Engineer: The target is shikimate kinase from Desulfurobacteriaceae, possibly just one domain of it.

Target sequence: MKDKIVLVGFMGSGKTTVGKLLSKVLKIPFVDLDEEIVKRTNMSIPCIFEKFGEERFREIERKTLVEFLLKPKNLVISTGGGAPTYKNNMELINKNSVSVYLKTDFEKLWERISKDSNRPLVRLGKEKVRDLLKRRLSHYEKAKIIIRTDELTPEEVVKKILPEVS

Starting minibinder sequence: QSEDDLEDLEELIEQLEKLMKEFRKRYRRLRRRLKRAESSGDGSDDDIADLKKELRKFARDMKDLYDYKYDALRERRRRR

Modelled complex:
């Protein structure tokens, strides 16, 4: 087994739920990269953006990603939806882990995220959110493993991942 | 075609900036509520936990908005 499993995917794709379940089944720790950024900086991510700007956040995100990829232990890592798009992050992920793209059809993603009409991206509208996914798709599709999650429970998704990482 | 795409991109960036301004105000207000509840001791443990959960959810949503703006600005720079 490779010592790192990295989950990538768009918002609403179930990375955290699948990651926690995979962590439980494999008995290895789960790491949410955004939570680790908050811990290491002692700042919320919006505060980092406001105080230091977008490029500084991306460098912090990249440094945190690399740190966890290089730890000498088995981990399940969930990335934020934008992390795979910055510089060579996806190459670093693929070099140091088994990357898994949780691919959910856009209509299903929209159904999940639009339940809360007050979410800022929901207020932009469906077509703009679809365009965001389109911009990111080529980066996600560089993952070693692509799991189409439509019509699958988180448990079924984990069952599809296990043969590829064991 | 490319001129329409650039105009659409400029409109997107303006919409994102407007939303970011609105949501930044709301985020700051929610953060102040949590700080008051924690320092005064007037809030119940359940109320503080609910505020923390709300803040984490809001911070995630704002990150997604900042991420999109970053992508849009990068694309605009490429096309100019």
């Amino acid at each position: 087994m490779k010592d790192k499993i990295v989950l990538v995917g768009f918002m609403g794709s179930g990375k955290t739920t699948v990651g926690k379940l995979l962590s439980k089944v494999l008995k290895i720790p789960f790491v949410d990269l955004d939570e680790e950024i908050v811990k290491r900086t002692n700042m919320s991510i919006p505060c980092i953006f406001e105080k230091f700007g977008e490029e500084r956040f991306r460098e912090i995100e990249r440094k945190t990603l690399v740190e966890f990829l290089l730890k000498p232990k088995n981990l399940v890592i969930s990335t934020g939806g934008g992390a795979p798009t910055y510089k060579n992050n996806m190459e670093l992920i693929n070099k140091n882990s088994v990357s898994v793209y949780l691919k959910t059809d856009f209509e299903k993603l929209w159904e999940r995220i639009s339940k809360d009409s007050n979410r800022p991206l929901v207020r932009l509208g469906k077509e703009k959110v679809r365009d965001l996914l389109k911009r990111r798709l080529s980066h996600y599709e560089k993952a070693k493993i692509i799991i189409r999650t439509d019509e699958l429970t988180p448990e079924e998704v984990v069952k599809k991942i296990l043969p590829e990482v064991s | 075609q490319s001129e329409d795409d650039l105009e659409d991109l400029e409109e997107l960036i303006e919409q994102l900036e407007k939303l970011m301004k609105e949501f930044r105000k709301r985020y700051r207000r929610l953060r102040r509520r949590l700080k008051r509840a924690e320092s005064s001791g007037d809030g119940s443990d359940d109320d503080i936990a609910d505020l923390k959960k709300e803040l984490r959810k809001f911070a995630r949503d704002m990150k997604d908005l900042y991420d999109y703006k970053y992508d849009a600005l990068r694309e605009r720079r490429r096309r100019r």

Analyst: All structures and outcomes here are computed, and none is measured.

Engineer: What does Arg31Met/Tyr66Phe/Asp67Met do to the binder?

Analyst: Arg31 grazes target Cys47, Tyr66 rests on target Phe49, and Asp67 forms a salt bridge with target Arg58. The predicted loss is large, so the starting design stays the best design so far. No reliable pose emerges. Removing the charge facing Arg58 may contribute, but the mutations cannot be separated.

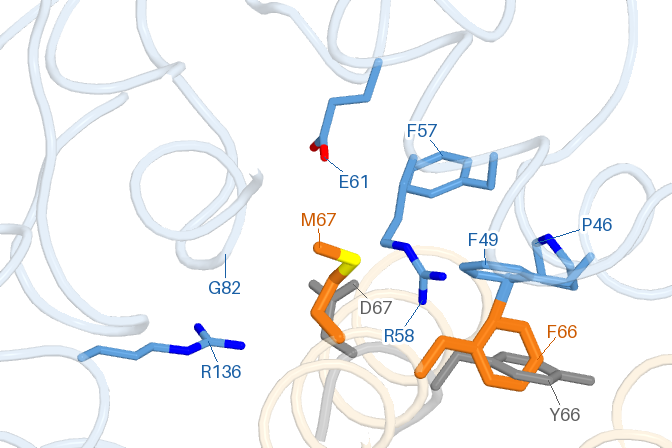
Asp67Met and Tyr66Phe near target Phe49 and Arg58, with old side chains gray, new ones orange and target residues blue. Here and below, any dashes link polar atoms that lie close in one sampled model; some don't hold up in repeat predictions, and the text doesn't count them.

Engineer: How about Leu9Met/Tyr27Trp/Lys69Gln?

Analyst: Tyr27, in the binder's first helix, hydrogen-bonds to target Ser44 and lies against Pro46. Leu9 and Lys69 only brush target Arg135 and Glu54, respectively. Predicted binding is reduced. Met9 and Trp27 both pack against the target, but binder Arg24 loses its salt bridge and Tyr68 some packing, perhaps because the larger ring shifts the fit.

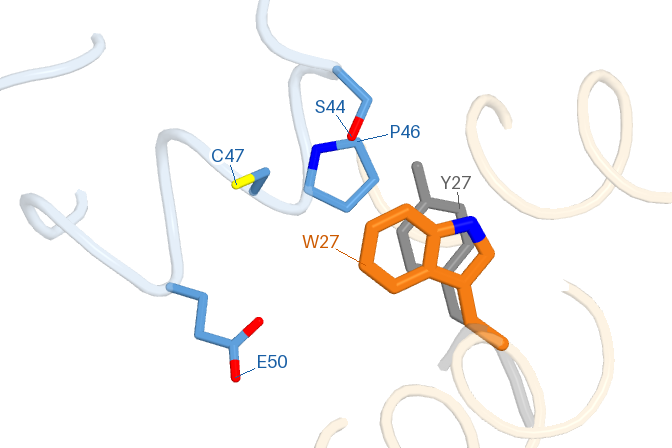
Tyr27Trp beside target Ser44 and Pro46.

Engineer: And Leu19Tyr/Phe23Leu/Arg24Met?

Analyst: Leu19 and Phe23 together cover target Pro120, Arg123 and Leu124, while Arg24 pairs with target Glu50. Predicted binding is unchanged, and the candidate is set aside. Tyr19 hydrogen-bonds to the Pro120 backbone, and Met24 lies against Pro46 and Glu50. These contacts may offset the salt bridges lost to target Glu50, Arg119 and Arg123.

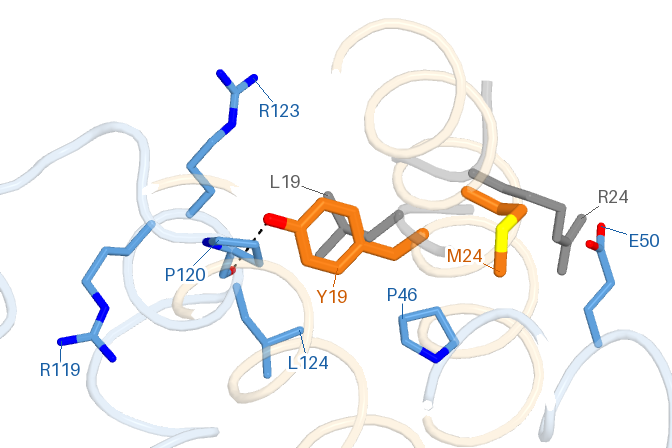
Leu19Tyr and Arg24Met with target Pro46, Glu50, Pro120 and Leu124.

Engineer: What happens with Leu19Phe/Tyr27Asn/Asp61Met?

Analyst: Leu19 contacts target Arg123 and Leu124, and Tyr27 target Ser44 and Pro46. Asp61, in the binder's second helix, pairs with target Arg119. The result is a predicted loss. Phe19 adds contact with Pro120, but Asn27 loses its hold, and neither Met61 nor binder Asp64 bridges to Arg119. Uncovering the proline at target position 46 and leaving that arginine unpaired are plausible costs.

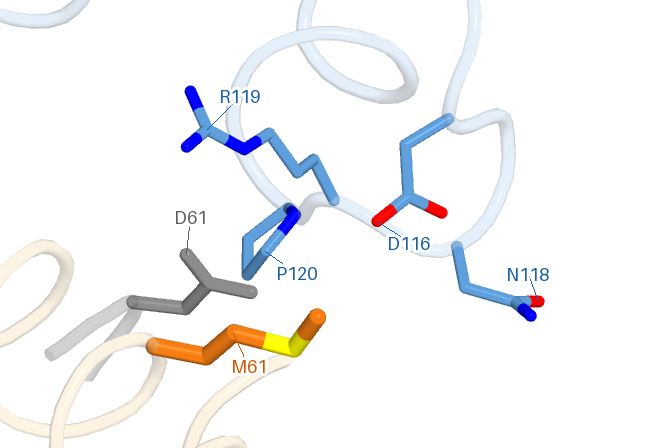
Asp61Met near target Arg119 and Pro120.

Engineer: Where does Lys63Gly/Leu65Ala/Arg74Gln lead?

Analyst: Lys63 lies against target Ile45 and Phe57 and pairs with Asp34. Leu65 touches target Pro120, and Arg74 skims target Thr85 and Tyr86. This is predicted to be severely damaging. All three replacements make little or no contact. Gly63 is my main suspect, since it removes both packing and a charge pair, and glycine tends to destabilize helices.

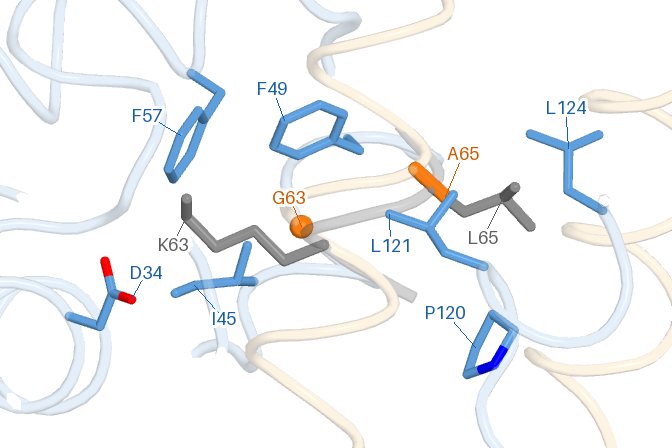
Lys63Gly and Leu65Ala with target Asp34, Ile45, Phe57 and Pro120.

Engineer: What about Leu16Tyr/Asp61His/Tyr68Ile?

Analyst: Leu16 meets target Leu124, and Asp61 bridges to target Arg119. Tyr68 nestles among target Leu121, Leu124 and Leu132 and hydrogen-bonds to the Lys128 backbone. Predicted binding falls. Tyr16 keeps its contact, and His61 trades the salt bridge for a hydrogen bond to target Asp116. Ile68 retains the leucines but misses Lys128, suggesting that tyrosine's reach and hydroxyl matter there.

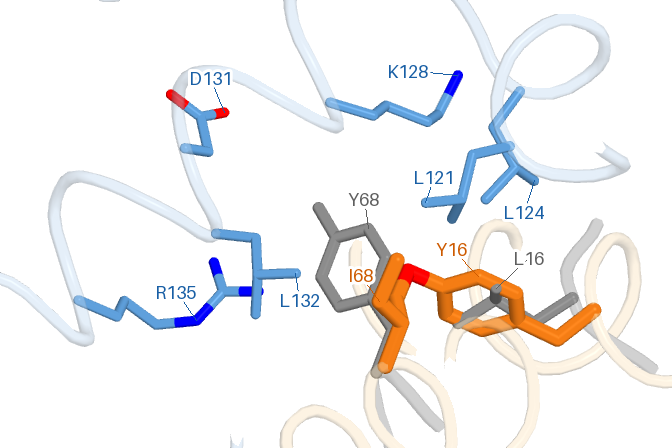
Tyr68Ile and Leu16Tyr near target Leu121, Leu124, Lys128 and Leu132.

Engineer: Suppose the mutations are Asp64Trp/Asp67Gln/Asp71Lys?

Analyst: These aspartates pair with target Arg119, Arg58 and Arg136, respectively. Replacing them gives a predicted loss. Trp64 packs widely, including on target Phe10 and Met11, and Gln67 hydrogen-bonds to Arg136. However, all three salt bridges disappear, and Lys71 puts positive charge near target Arg135. This arginine-rich surface probably prefers acidic partners.

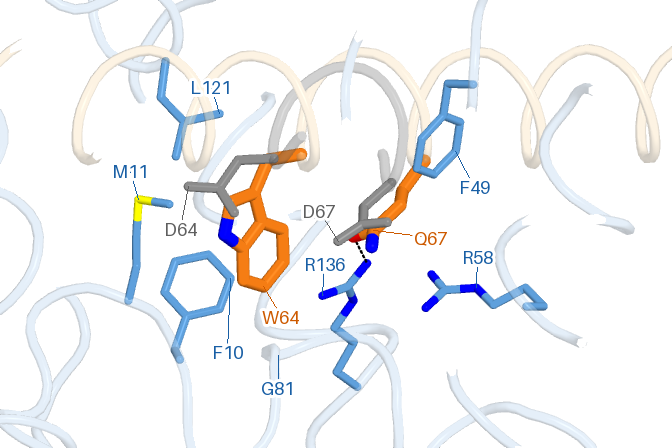
Asp64Trp and Asp67Gln with target Phe10, Met11, Arg58 and Arg136.

Engineer: How does Arg26Glu/Tyr27Phe/Asp61Glu fare?

Analyst: Arg26 sits near the like-charged target Arg123, Tyr27 contacts target Ser44 and Pro46, and Asp61 pairs with target Arg119. Predicted binding is reduced. Glu26 finds no partner, Phe27 keeps only Pro46, and Glu61 preserves its salt bridge while binder Asp64 loses its own. These modest changes do not single out a cause.

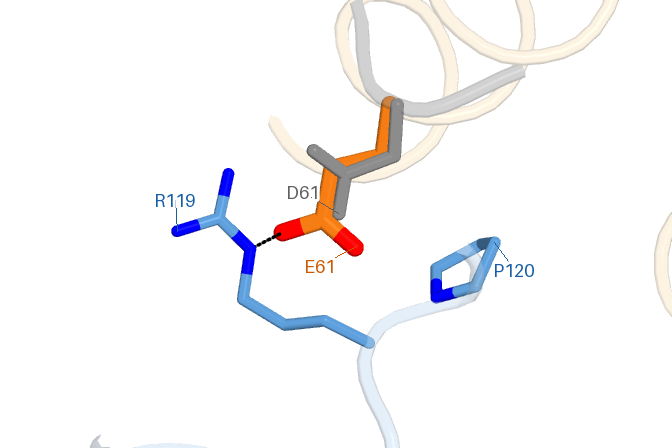
Asp61Glu beside target Arg119 and Pro120.

Engineer: What comes of Ala59Met/Asp61Thr/Asp67Gln?

Analyst: Ala59 sits against target Pro46, while Asp61 and Asp67 pair with target Arg119 and Arg58. There is a large predicted loss, and the binder cannot be placed with confidence. Methionine might crowd the proline, and two charge pairs are removed, but without a pose these remain guesses.

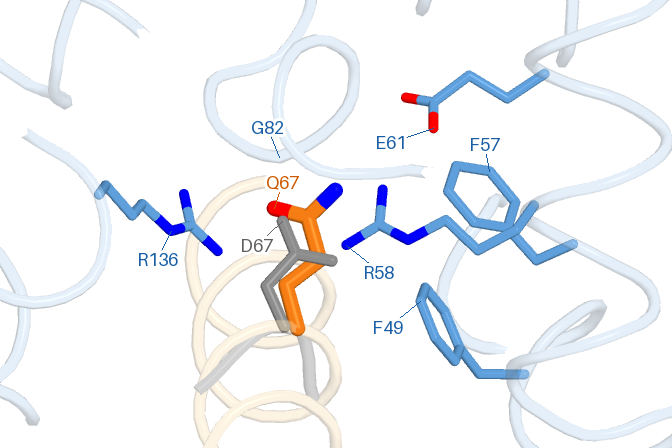
Asp67Gln near target Phe49 and Arg58.

Engineer: And Arg24Lys/Met62Tyr/Asp64Trp?

Analyst: Arg24 pairs with target Glu50, and Met62 touches target Pro46. Asp64 contacts target Met11 and Leu121 and bridges to Arg119. The combination is predicted to be damaging. Tyr62 stays on Pro46 and Trp64 again packs broadly, but positions 24 and 64 lose their salt bridges. Added bulk apparently does not compensate.

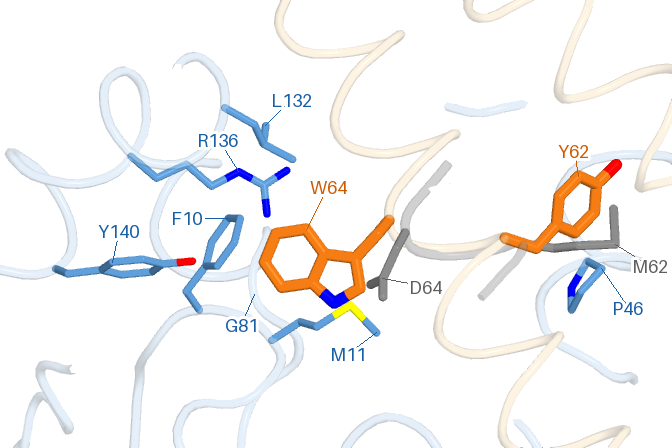
Asp64Trp and Met62Tyr with target Phe10, Met11, Pro46 and Leu132.

Engineer: What does Asp61Glu/Lys69Tyr/Asp71Leu give?

Analyst: Asp61 pairs with target Arg119, Lys69 grazes target Glu54, and Asp71 contacts target Leu132 and Arg136. The mutations are predicted to be tolerated, leaving the starting design as the best design so far. Glu61 keeps its bridge, Tyr69 makes no lasting contact, and Leu71 rests on target Arg135. Binder Asp64 switches from Arg119 to Arg136, so both arginines still have partners, which may explain the tolerance.

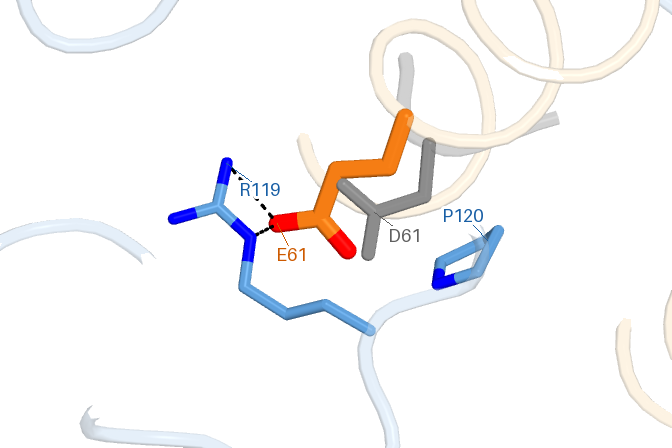
Asp61Glu with target Arg119 and Pro120.

Engineer: How about Leu12Thr/Tyr27Phe/Asp71Glu?

Analyst: Leu12 lies against target Leu124 and Lys128, Tyr27 contacts target Ser44 and Pro46, and Asp71 pairs with target Arg136. Predicted binding is improved, and all three carry forward in the best design so far. Thr12 hydrogen-bonds to Lys128 as binder Gln15 stops doing so. Phe27 still covers Pro46, and the longer Glu71 keeps the Arg136 bridge. Better polar geometry may help, though no mutation can take the credit alone.

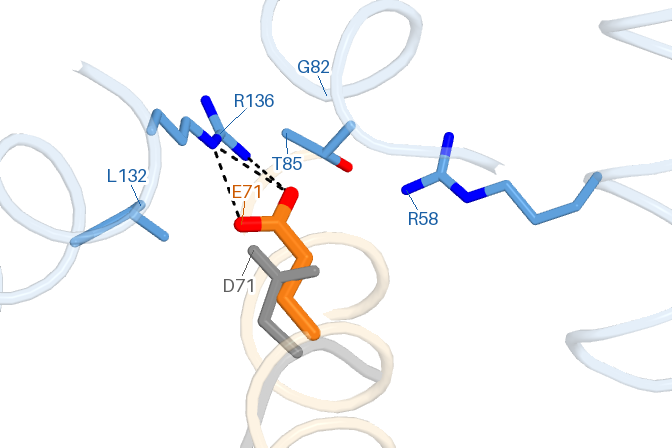
Asp71Glu near target Arg58, Leu132 and Arg136.

Engineer: On that background, what about Glu3Asp/Arg24Asn/Glu75Asp?

Analyst: Neither glutamate has a lasting target contact, and Arg24 now only packs against target Glu50. Predicted binding holds level, so nothing is adopted. Asp3 remains unengaged, Asn24 just brushes target Pro46, and Asp75 pairs with target Arg135. Either that gain balances the loss, or these positions matter little.

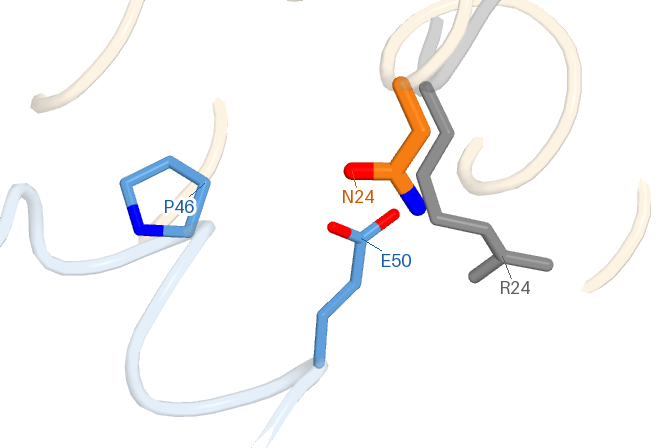
Arg24Asn near target Pro46 and Glu50.

Engineer: And Phe27Tyr/Asp61Tyr/Tyr70Phe?

Analyst: Phe27 covers target Pro46. Asp61 pairs with target Arg119 but lies near the like-charged Asp116. Tyr70 rests on target Glu54, Arg58 and Tyr86 and hydrogen-bonds to Glu55. Predicted binding is unchanged, and the mutations are not kept. Tyr27 regains its bond to target Ser44, while Phe70 loses the one to Glu55. Tyr61 hydrogen-bonds to Asp116 and packs along that target loop, possibly making up for its missing charge.

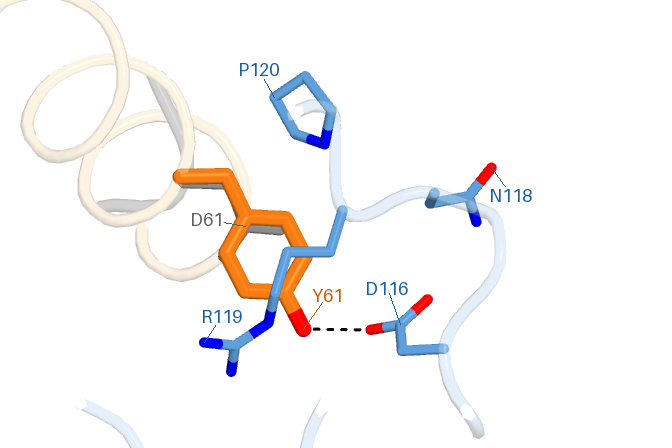
Asp61Tyr beside target Asp116, Asn118, Arg119 and Pro120.

Engineer: What follows from Leu9Tyr/Arg26Tyr/Glu71Asp?

Analyst: Leu9 skims target Arg135, Arg26 is near target Arg123, and Glu71 pairs with target Arg136. Predicted binding is sharply reduced. Tyr9 hydrogen-bonds to Arg135, Tyr26 finds no partner, and Asp71 loses the bridge. Binder Asp67 picks up Arg136, while Asp64 releases target Arg119. Aspartate at 71 reaches Arg136 in the starting design, so shortening alone is an incomplete explanation, and the tyrosines may shift the fit.

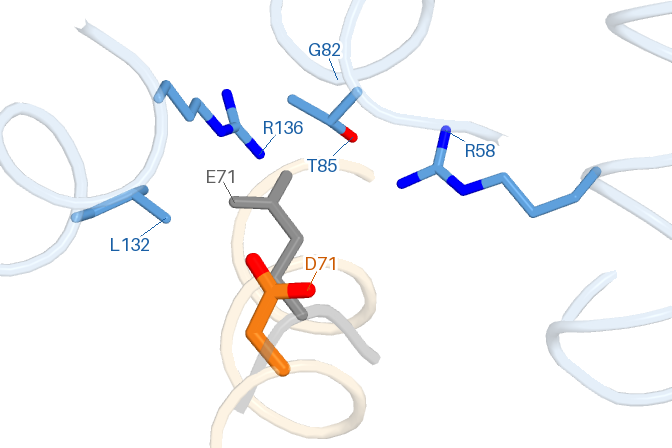
Glu71Asp near target Leu132 and Arg136.

Engineer: How does Glu22Lys/Tyr70Phe/Arg74Gln do?

Analyst: Glu22 pairs with target Arg123, while Tyr70 and Arg74 hydrogen-bond to target Glu55 and Thr85, respectively. There is no clear predicted gain or loss, so the best design so far stands. Lys22 faces a like charge and Gln74 disengages, but Phe70 keeps the ring's packing. Binder Glu71 gains a bridge to target Arg58, which may compensate.

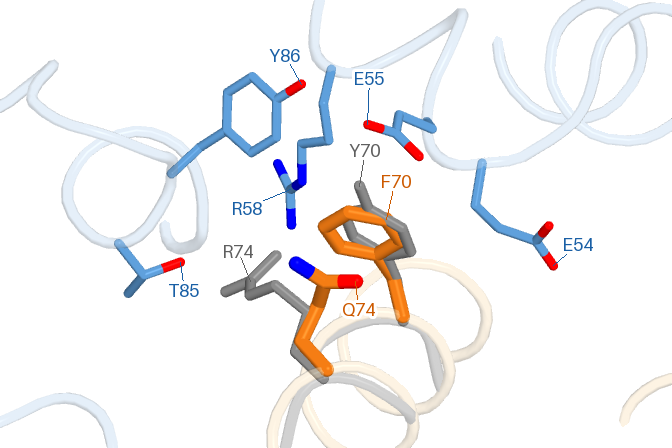
Tyr70Phe and Arg74Gln with target Glu55, Arg58, Thr85 and Tyr86.

Engineer: What about Phe23Tyr/Leu65Ala/Tyr70Phe?

Analyst: Phe23 touches target Pro120, Leu65 target Pro120 and Leu121, and Tyr70 lies across target Glu54, Arg58 and Tyr86. This brings a predicted gain, and all three are kept. Tyr23 hydrogen-bonds to target Arg123 and the Asn118 backbone. Ala65 retains Pro120 while binder Tyr68 takes up Leu121, and Phe70 keeps its packing. The new hydroxyl at 23 is a plausible cause, though it is not isolated.

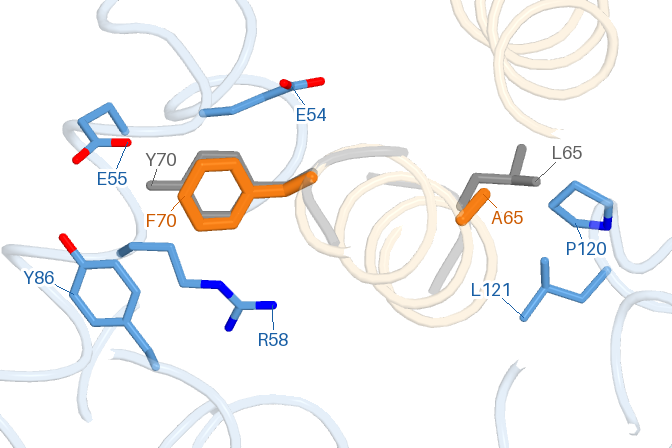
Tyr70Phe and Leu65Ala with target Glu54, Arg58, Tyr86 and Pro120.

Engineer: Which design is best overall?

Analyst: That last candidate, which carries Leu12Thr/Phe23Tyr/Tyr27Phe/Leu65Ala/Tyr70Phe/Asp71Glu. Its predicted binding is greatly improved over the start, and its modelled interface is confident.

Final sequence: QSEDDLEDLEETIEQLEKLMKEYRKRFRRLRRRLKRAESSGDGSDDDIADLKKELRKFARDMKDAYDYKFEALRERRRRR

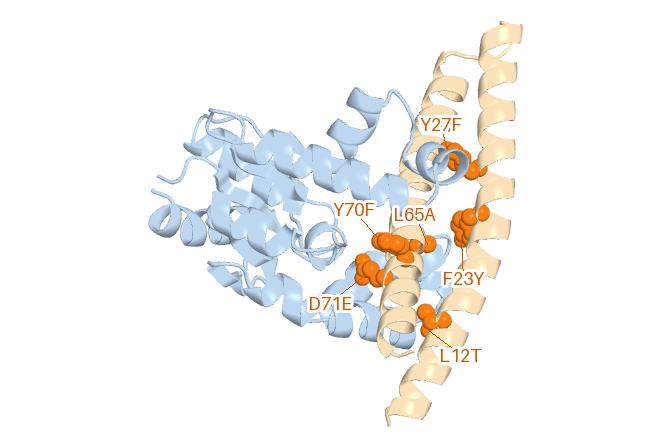
The final complex, with the target pale blue, the binder pale orange and side chains that differ from the start as orange spheres.

Engineer: So what does this target want from a binder?

Analyst: The predictions favor acids along the second helix, facing the target's arginines: binder Asp61 and Asp64 for Arg119, Asp67 for Arg58, and Glu71 for Arg58 and Arg136. They also favor keeping binder Lys63 against target Asp34, Ile45 and Phe57, and Tyr68 among the target leucines by Lys128.

Phenylalanine or tyrosine suits binder position 27, over target Pro46, and position 70, over target Arg58. On the first helix, the best design adds hydroxyls where they can hydrogen-bond, with Thr12 at target Lys128 and Tyr23 at target Asn118 and Arg123.

The predictions disfavor candidates that strip several acids at once, remove Asp67, or place glycine at 63, tryptophan at 64 or lysine at 71. Because the mutations come in groups, each of these preferences is an inference.